Minibinder mutations against a STAS domain-containing protein from Alkalispirochaeta

The target is a STAS domain-containing protein from Alkalispirochaeta, possibly one domain of it: MARAEIQDQDGVRTVVVRGGVTLGDADELYSLFGRALEQGAGTTLRVDTREMTFADLSFVQLLLALAREAASRSISLDMVSVAGDVLEEALRELGCTQFFRPSPGGGGGR

The starting binder is an 81-residue minibinder: MSEEERLERFIREKRERYYERFADLAEGEISEEEFRRIAKRALKQYPDVSDERIDEVVREARESGFGSPLDALVVAEFLRQ

Predicted complex (target, then binder):
Amino acid sequence: MARAEIQDQDGVRTVVVRGGVTLGDADELYSLFGRALEQGAGTTLRVDTREMTFADLSFVQLLLALAREAASRSISLDMVSVAGDVLEEALRELGCTQFFRPSPGGGGGR
Amino acid sequence: MSEEERLERFIREKRERYYERFADLAEGEISEEEFRRIAKRALKQYPDVSDERIDEVVREARESGFGSPLDALVVAEFLRQ
């Protein structure tokens, strides 16, 4: 079961996603992503997936939807991830690694 | 009610629930190989669901006309109930 939360620290908003995300988590996660963009997100929103235990195509699509909405509001997504995590694994298995790239040294992703 | 009928009803119900949010995944038809890949990825944490069982239900869904990426995710949800 996925758990996600919005953290505001030092003027930077981060959405932290923990646990496993499947289709059954989509409504709650979609709603939380929408809230993250509306309440003082600034020009960058961080998405932290380092504590996720599982992801499938549903999460990848939710991230794409978040990226599109953020871009429409001139908000950049900054992915906080680690090489070999479940998001990278899902992207590789599903053939969609070209849509997301890990941030080198914790900096700017798409 | 047969499994095929339960599966079809389940997929139609989930399509209605998720269509707006996952419209990009609801459009288009993908190969059986890609469909199976999506379903198997979604079931990776459920090792008790055998590959043979996954293949069976994937075939049933596709024979009923459900071939989208969203349908593959819904097949996985059906199998893990």

Every structure here is a computed model, and whether a mutation strengthens, weakens or preserves binding is likewise a computer's judgment, not a measurement.

1. Trial 1 makes two mutations in the binder: R to E at position 37, in helix 2, and R to D at position 80, in helix 4. R37 only grazes target E93 and L94, while R80 lies against target T22 and hydrogen-bonds to it. Computed binding goes down by a large margin, so the starting design remains the best so far. Neither new side chain keeps a steady contact with the target, and nearby R41 and A42 both lose their contact with target D56. Swapping positive charge for negative near the acidic E93 probably hurts, though the two mutations can't be separated.

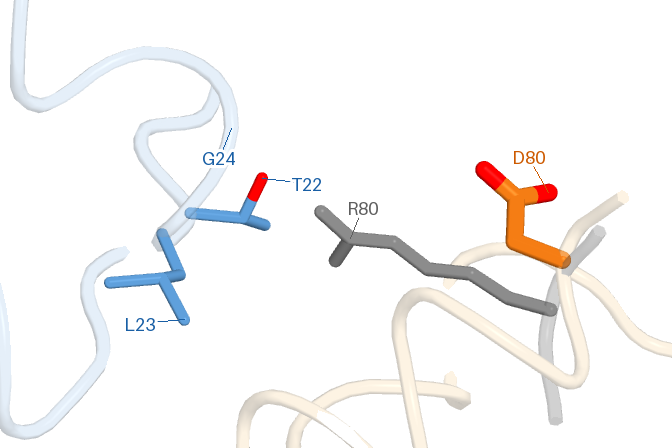
Close-up of R to D at position 80, with the old side chain in gray, the new one in orange and target residues T22, L23 and G24 in blue. Only one of the repeated predictions is pictured each time, with dashes for its possible hydrogen bonds; the text follows the consensus of the predictions, so the two can differ.

2. Trial 2 pairs L to Q at position 25, in helix 1, with K to A at position 44, in a loop. Binder L25 sits against target L57 and Q61, and K44 forms salt bridges with target E89 and E93. The variant is expected to be a weaker binder, and the best design so far is unchanged. Q25 keeps Q61, now with a hydrogen bond, but loses L57. A44 merely grazes target F54. The likely cost is a lost charge pairing, a lost greasy contact, or both.

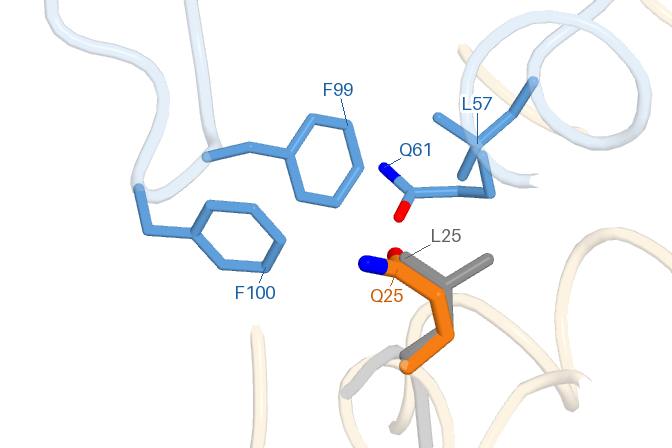
Close-up of L to Q at position 25, with target residues L57, Q61, F99 and F100.

3. Trial 3 changes R to N at position 41, in helix 2, and Q to M at position 45, in the loop after it. R41 is the busiest residue on the binder: it touches target F54, D56, E89, A90, E93 and L94, hydrogen-bonds to the backbone of A55 and V86, and forms salt bridges with E89 and E93. Q45 rests against F54. Computed binding drops sharply, and the variant is set aside. The whole binder settles differently on the target: N41 now skims A26, D27 and Y30, while M45 lies against A65 and E69, with its backbone hydrogen-bonded to R68. N is shorter than R and uncharged, so it probably can't hold the original arrangement.

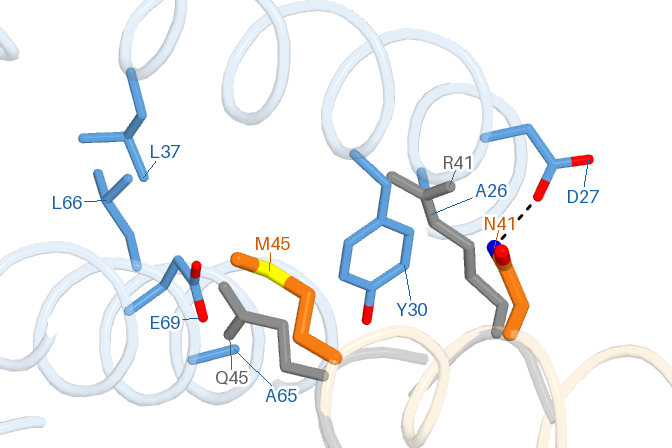
Close-up of R to N at position 41 and Q to M at position 45, the old binder laid onto the new pose, with target residues A26, D27, Y30, L37, A65, L66 and E69.

4. Trial 4 combines R to Q at position 21, in helix 1, with I to R at position 38, in helix 2. Binder R21 contacts target D27 and Y30 and forms a salt bridge with D27; I38 sits against target L57. The result is a predicted binder far weaker than the best design so far, which stays in place. The model can't place this variant reliably, so there are no new contacts to read. One plausible reason is that Q has no charge to offer D27, while R brings a charge to a spot where I met a greasy leucine.

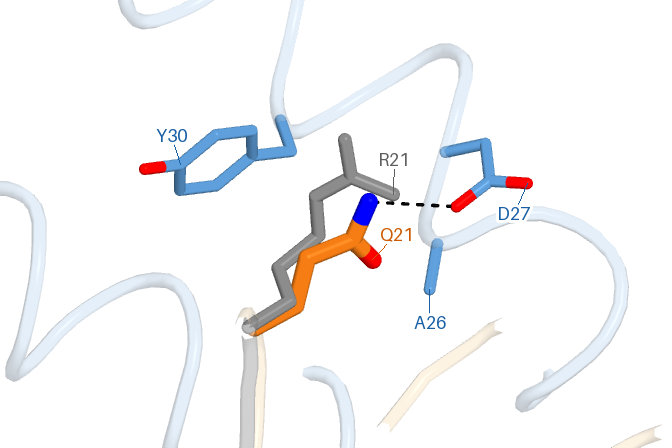
Close-up of R to Q at position 21, with target residues A26, D27 and Y30.

5. Trial 5 has Y to E at position 18, in helix 1, and L to A at position 70, in helix 4. Both old residues meet target L23: Y18 lies against it and hydrogen-bonds to its backbone, and L70 adds a hydrophobic contact. Computed binding goes down a great deal, and the mutations are not kept. The placement is again too uncertain to list contacts. Both mutations remove hydrophobic surface facing L23, which probably weakens that patch, but the shares are unknown.

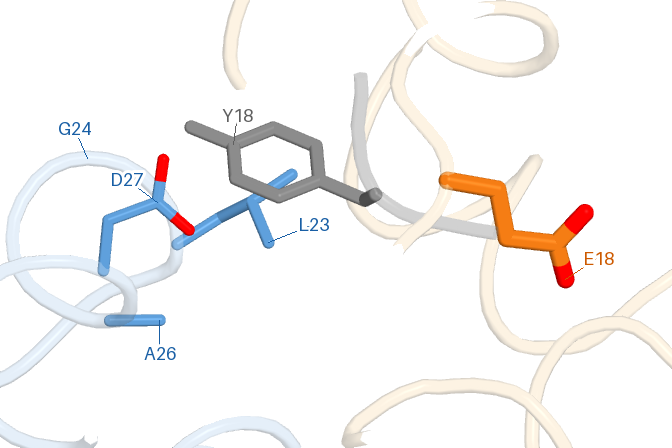
Close-up of Y to E at position 18, with target residues L23, G24, A26 and D27.

6. Trial 6 takes two neighbors in helix 1: R to F at position 21 and F to L at position 22. R21 pairs with target D27 and touches Y30. F22 fills a broad contact with target L23, A26, S58, Q61 and L62. This variant is expected to be a much weaker binder, so the best design so far carries on unaltered. No dependable pose comes out of the model. F21 can't replace the charge facing D27, and L22 is smaller than the ring it replaces; either could be to blame.

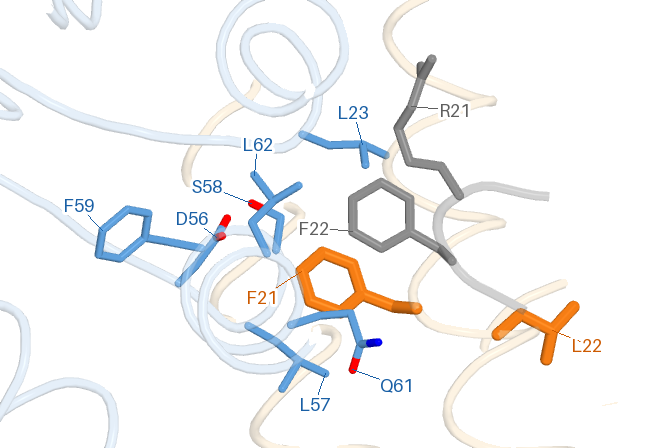
Close-up of F to L at position 22 and R to F at position 21, the variant laid onto the earlier design's pose, with target residues L23, D56, L57, S58, F59, Q61 and L62.

7. Trial 7 brings L to H at position 25, in helix 1, and A to N at position 42, in helix 2. L25 rests against target L57 and Q61, and the small A42 sits against target D56. Down goes computed binding, and steeply; neither mutation is carried forward. The modelled position is not trustworthy enough to show what H25 or N42 touches. H is more polar than L, which probably suits L57 less well, but N42 may matter as much.

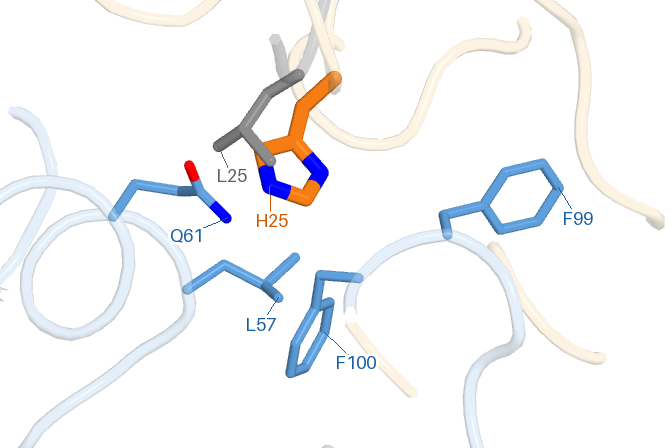
Close-up of L to H at position 25, with target residues L57, Q61, F99 and F100.

8. Trial 8 tests F to L at position 22 again, this time with K to E at position 44. F22 covers target L23, A26, S58, Q61 and L62, and K44 forms salt bridges with target E89 and E93. The computed verdict is a far weaker binder, and the best design so far holds its place. The pose is unreliable, so contacts can't be compared. E44 would put a negative charge near two target glutamates, a likely source of repulsion, alongside the smaller side chain at 22.

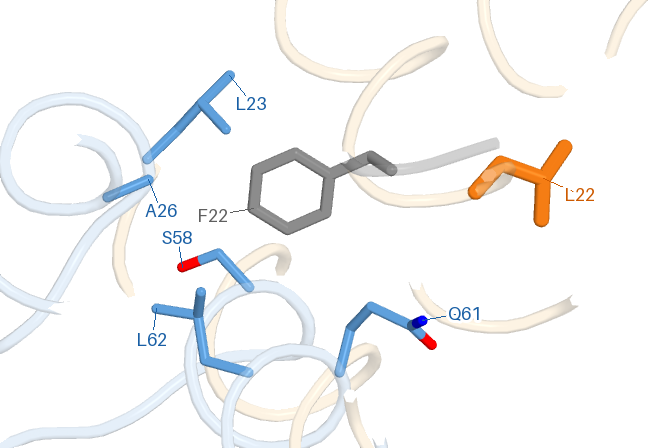
Close-up of F to L at position 22, the variant laid onto the earlier design's pose, with target residues L23, A26, S58, Q61 and L62.

9. Trial 9 puts isoleucine at two positions: R to I at 21 and A to I at 42. The old R21 has its salt bridge with target D27 plus contact with Y30, and A42 touches target D56. Predicted binding falls far below that of the best design so far, which is retained. Once more the model is unsure where the binder sits. I21 has no charge to pair with D27, and I42 puts a bulkier greasy group near the charged D56; both are reasonable suspects.

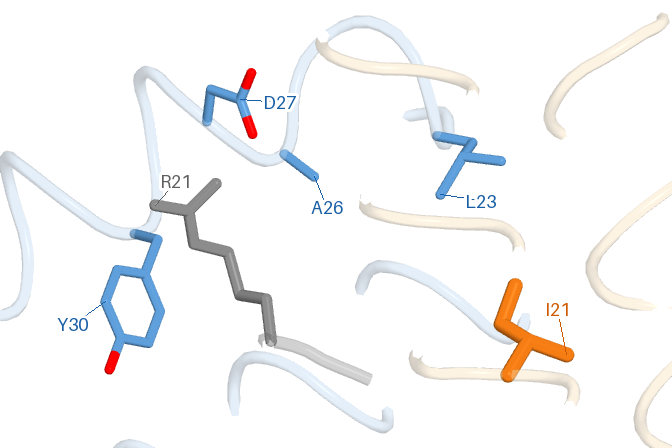
Close-up of R to I at position 21, the variant laid onto the earlier design's pose, with target residues L23, A26, D27 and Y30.

10. Trial 10 places two aromatics in helix 2: I to Y at position 38 and A to F at position 42. I38 meets target L57, and A42 meets target D56. Computed binding goes down strongly, and the design before it stands. Yet Y38 gains contacts: it touches L57 and L94 and hydrogen-bonds to the backbone of L94 and to T97. F42 reaches T22 and F54 but leaves D56. Elsewhere, D24 loses its salt bridge with target R68, and R41 loses contact with D56 and E89. The added bulk may be disturbing these neighbors, though the contacts alone don't fully explain so large a fall.

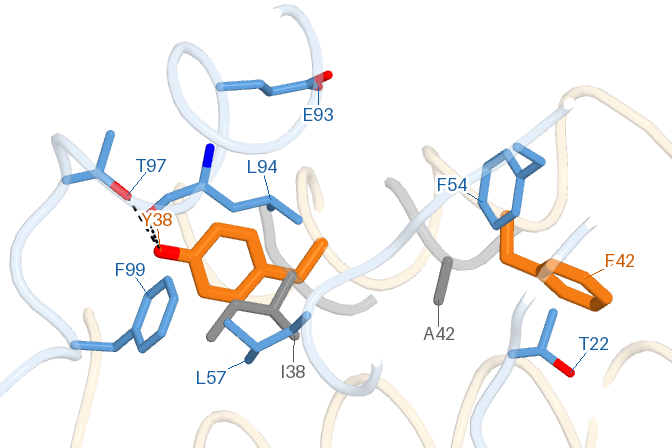
Close-up of I to Y at position 38 and A to F at position 42, with target residues T22, F54, L57, E93, L94, T97 and F99.

11. Trial 11 has I to G at position 38 and R to H at position 41. I38 sits against target L57. R41 spans target F54 to L94, with salt bridges to E89 and E93 and hydrogen bonds to the backbone of A55 and V86. The variant is predicted to bind much less well, so it is dropped. H41 keeps a good deal: contact with F54, D56, A90 and L94, and hydrogen bonds to E93 and the A55 backbone. G38 has only a glancing touch on L94. Since glycine has no side chain to cover L57, position 38 may account for part of the loss, but H41 also gives up the salt bridges.

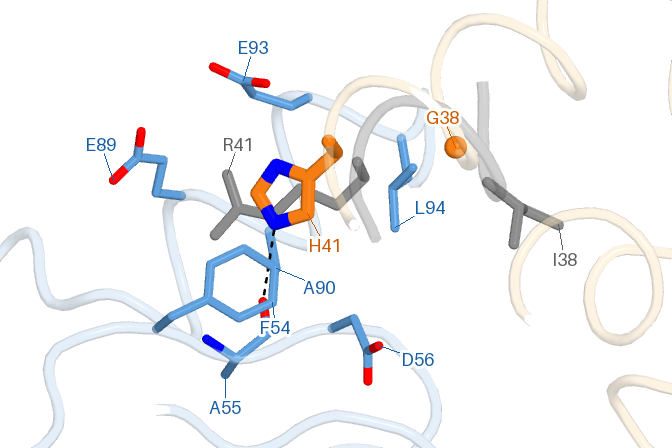
Close-up of R to H at position 41 and I to G at position 38, with target residues F54, A55, D56, E89, A90, E93 and L94.

12. Trial 12 swaps R to L at position 41 and L to I at position 70. R41 has the same wide set of contacts and salt bridges, and L70, in helix 4, rests against target L23. Computed binding goes down, plainly but not drastically, and the best design so far does not change. L41 stays in contact with D56, A90, E93 and L94, I70 keeps L23, and L73 now touches L23 too. What disappears is every polar bond made by position 41, the likeliest reason for the drop.

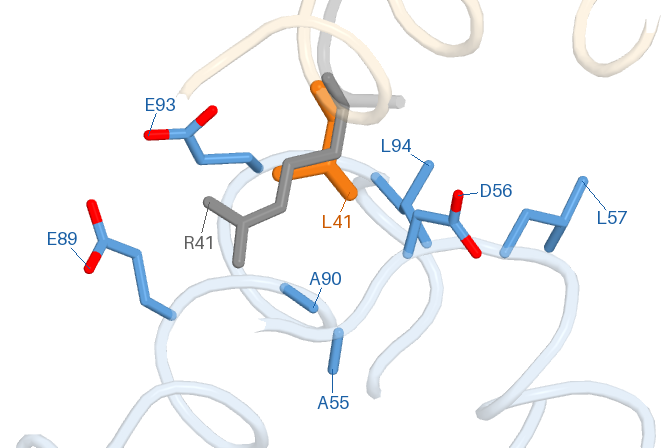
Close-up of R to L at position 41, with target residues A55, D56, L57, E89, A90, E93 and L94.

13. Trial 13 joins D to Q at position 24, in helix 1, with A to Y at position 42. D24 forms a salt bridge with target R68, and A42 touches target D56. The mutant is expected to be a far weaker binder and goes no further. Q24 hydrogen-bonds to Q61 instead of pairing with R68, and Y42 sits against T22 instead of D56. K44 also loses its salt bridge with E89, and R80 its contact with T22. Losing the negative charge facing R68 probably contributes, as may the bulk at 42.

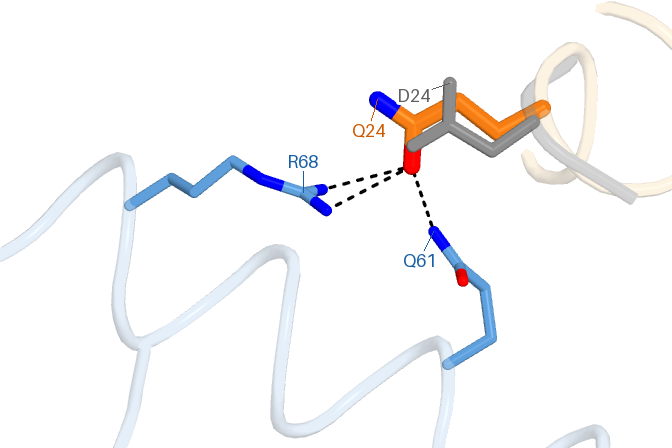
Close-up of D to Q at position 24, with target residues Q61 and R68.

14. Trial 14 shortens one residue and lengthens another: R to S at position 21 and A to R at position 42. R21 holds target D27 by a salt bridge and touches Y30; A42 lies against D56. Predicted binding sinks by a wide margin, leaving the best design so far as it was. S21 only skims Y30 and Q61. R42 does form a salt bridge with D56 and touches T22, but that is evidently not enough in the model. S is too short and uncharged to replace R21's pairing with D27, a probable cause.

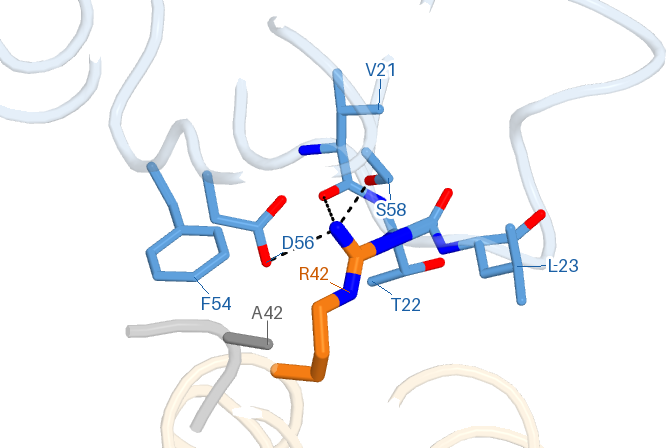
Close-up of A to R at position 42, with target residues V21, T22, L23, F54, D56 and S58.

15. Trial 15 mutates R to F at position 37 and L to T at position 73. R37 has only slight contact with target E93 and L94, while L73, in helix 4, sits against target L57 and S58. Computed binding goes down heavily, and neither mutation survives. F37 has the same slight contact as before. T73 shifts to L23, giving up L57 and S58. Around them, Y18 loses its hydrogen bond to the L23 backbone, and R21 and R41 lose contact with D27 and D56 respectively. T is smaller and more polar than L, so it probably fills the greasy spot less well.

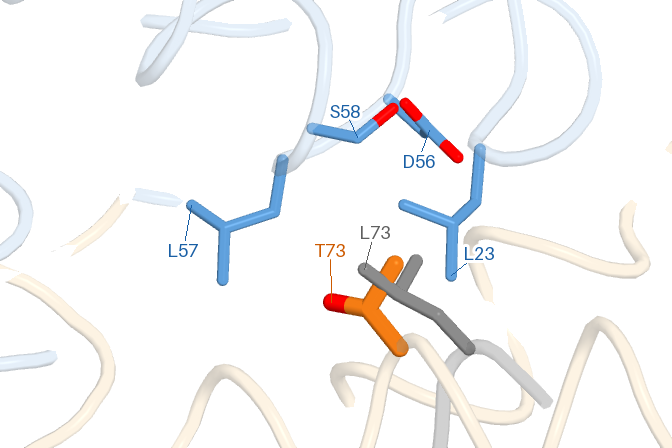
Close-up of L to T at position 73, with target residues L23, D56, L57 and S58.

16. Trial 16 tries D to E at position 24 and R to Q at position 41. D24 has its salt bridge with target R68; R41 has its many contacts, including salt bridges with E89 and E93. Computed binding goes up, and this variant becomes the best design so far, with both mutations carried forward. E24 keeps the salt bridge with R68 and adds a hydrogen bond to Q61. Q41 makes fewer contacts than R41: D56, E93 and L94, with hydrogen bonds to E93 and the A55 backbone. E keeps the charge of D with a longer side chain, which may help; the contacts don't explain why losing R41's salt bridges is tolerated.

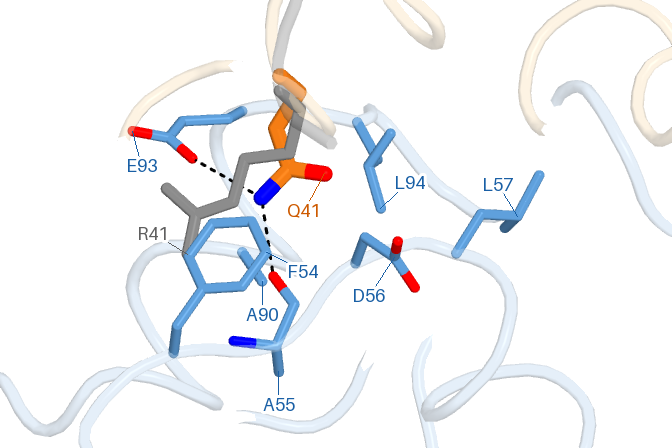
Close-up of R to Q at position 41, with target residues F54, A55, D56, L57, A90, E93 and L94.

17. Trial 17 starts from that new design and makes Q to I at position 41 and A to L at position 42. Q41 touches target D56, E93 and L94 and hydrogen-bonds to E93 and the A55 backbone; A42 rests against D56. The change is predicted to weaken binding greatly, so E24 and Q41 stay and these mutations go. The model has no firm placement for this variant. The side chain of I can't form the hydrogen bonds that Q41 does, a likely part of the problem, though L42 is not ruled out.

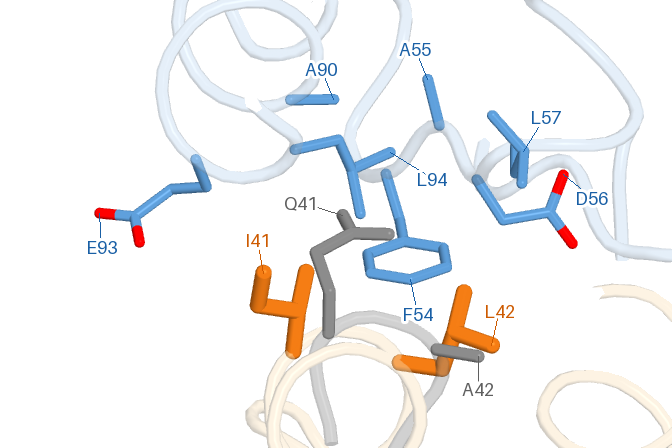
Close-up of Q to I at position 41 and A to L at position 42, with target residues F54, A55, D56, L57, A90, E93 and L94.

18. Trial 18 makes R to K at position 21 and A to S at position 42. R21 forms the salt bridge with target D27 and touches Y30, and A42 sits against target D56. This one is expected to be a stronger binder, and it replaces the best design so far, carrying K21 and S42 forward. K21 reproduces all of R21's contacts. S42 stays against D56 and adds a hydrogen bond to it. Y18 also gains A26, while L73 loses D56 and E77 loses L23. The small, polar S probably suits D56, but the pair was never split.

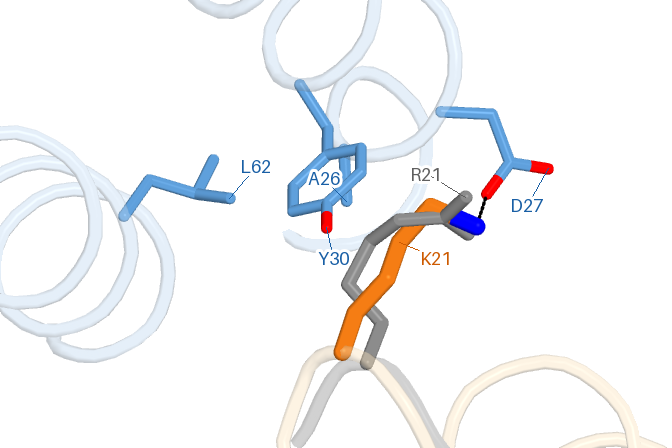
Close-up of R to K at position 21, with target residues A26, D27, Y30 and L62.

19. Trial 19 builds on that design with two mutations in helix 4: E to P at position 77 and R to K at position 80. E77 has faint contact with target T22, L23 and G24, and R80 lies against T22. Computed binding falls steeply, and the best design so far is kept. No reliable pose emerges. Proline tends to break helices, so P77 is a natural suspect, but K80 can't be cleared.

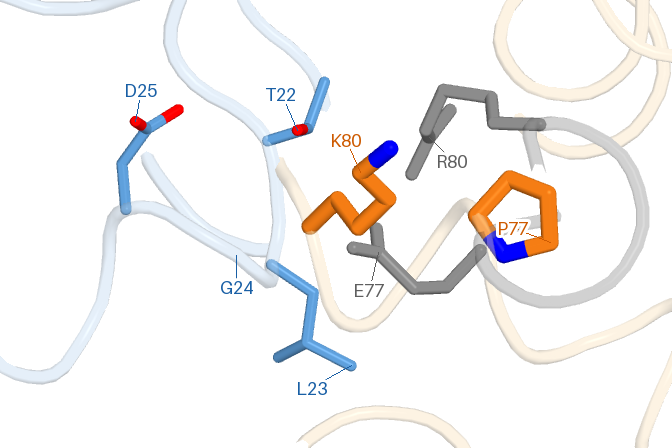
Close-up of R to K at position 80 and E to P at position 77, the variant laid onto the earlier design's pose, with target residues T22, L23, G24 and D25.

The best design overall is the one from trial 18. It differs from the start by K21, E24, Q41 and S42, and is predicted to bind far more strongly: MSEEERLERFIREKRERYYEKFAELAEGEISEEEFRRIAKQSLKQYPDVSDERIDEVVREARESGFGSPLDALVVAEFLRQ

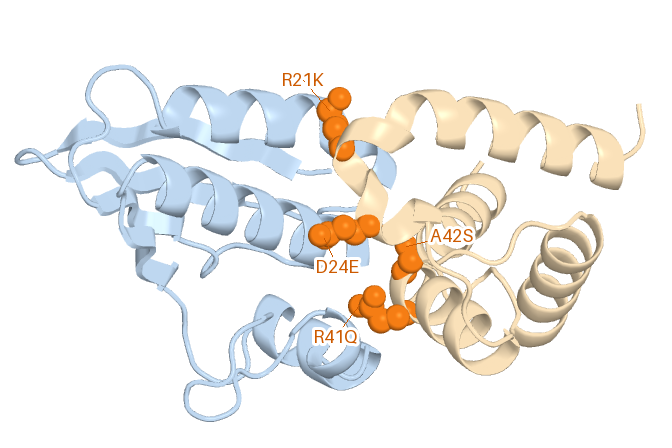
The whole final complex, with the target in pale blue, the binder in pale orange and the side chains that differ from the start as orange spheres.

What this target wants from a binder, as far as the predictions go, is a greasy center with well-matched charges around it. Because every trial changes two residues at once, each lesson below is a leaning, not a proof.

For the center, the predictions favor F at 22, L at 25, I at 38 and L at 70 and 73, covering target L23, L57 and their neighbors. Polar, charged or much smaller replacements there all accompany losses, and so does the larger Y38. Y18 also looks worth keeping for its contact with L23 and its hydrogen bond to that residue's backbone.

For the charges, position 21 favors a positive side chain facing target D27: K does well, while Q, F, I and S all appear in weaker variants. Position 24 favors an acid facing R68, with E in an improved design and the neutral Q in a weaker one. Position 44 favors K near E89 and E93; both A and E come with losses.

Position 41 favors a polar side chain able to reach E93 and the A55 backbone. Q is the best seen, N, L and I go with losses, and H stays unsettled because it arrived with G38. Position 42, beside D56, favors something small: A works and S looks better, while N and every larger residue tried come with large losses. At the edge, R80 is best left alone, and proline in helix 4 is best avoided.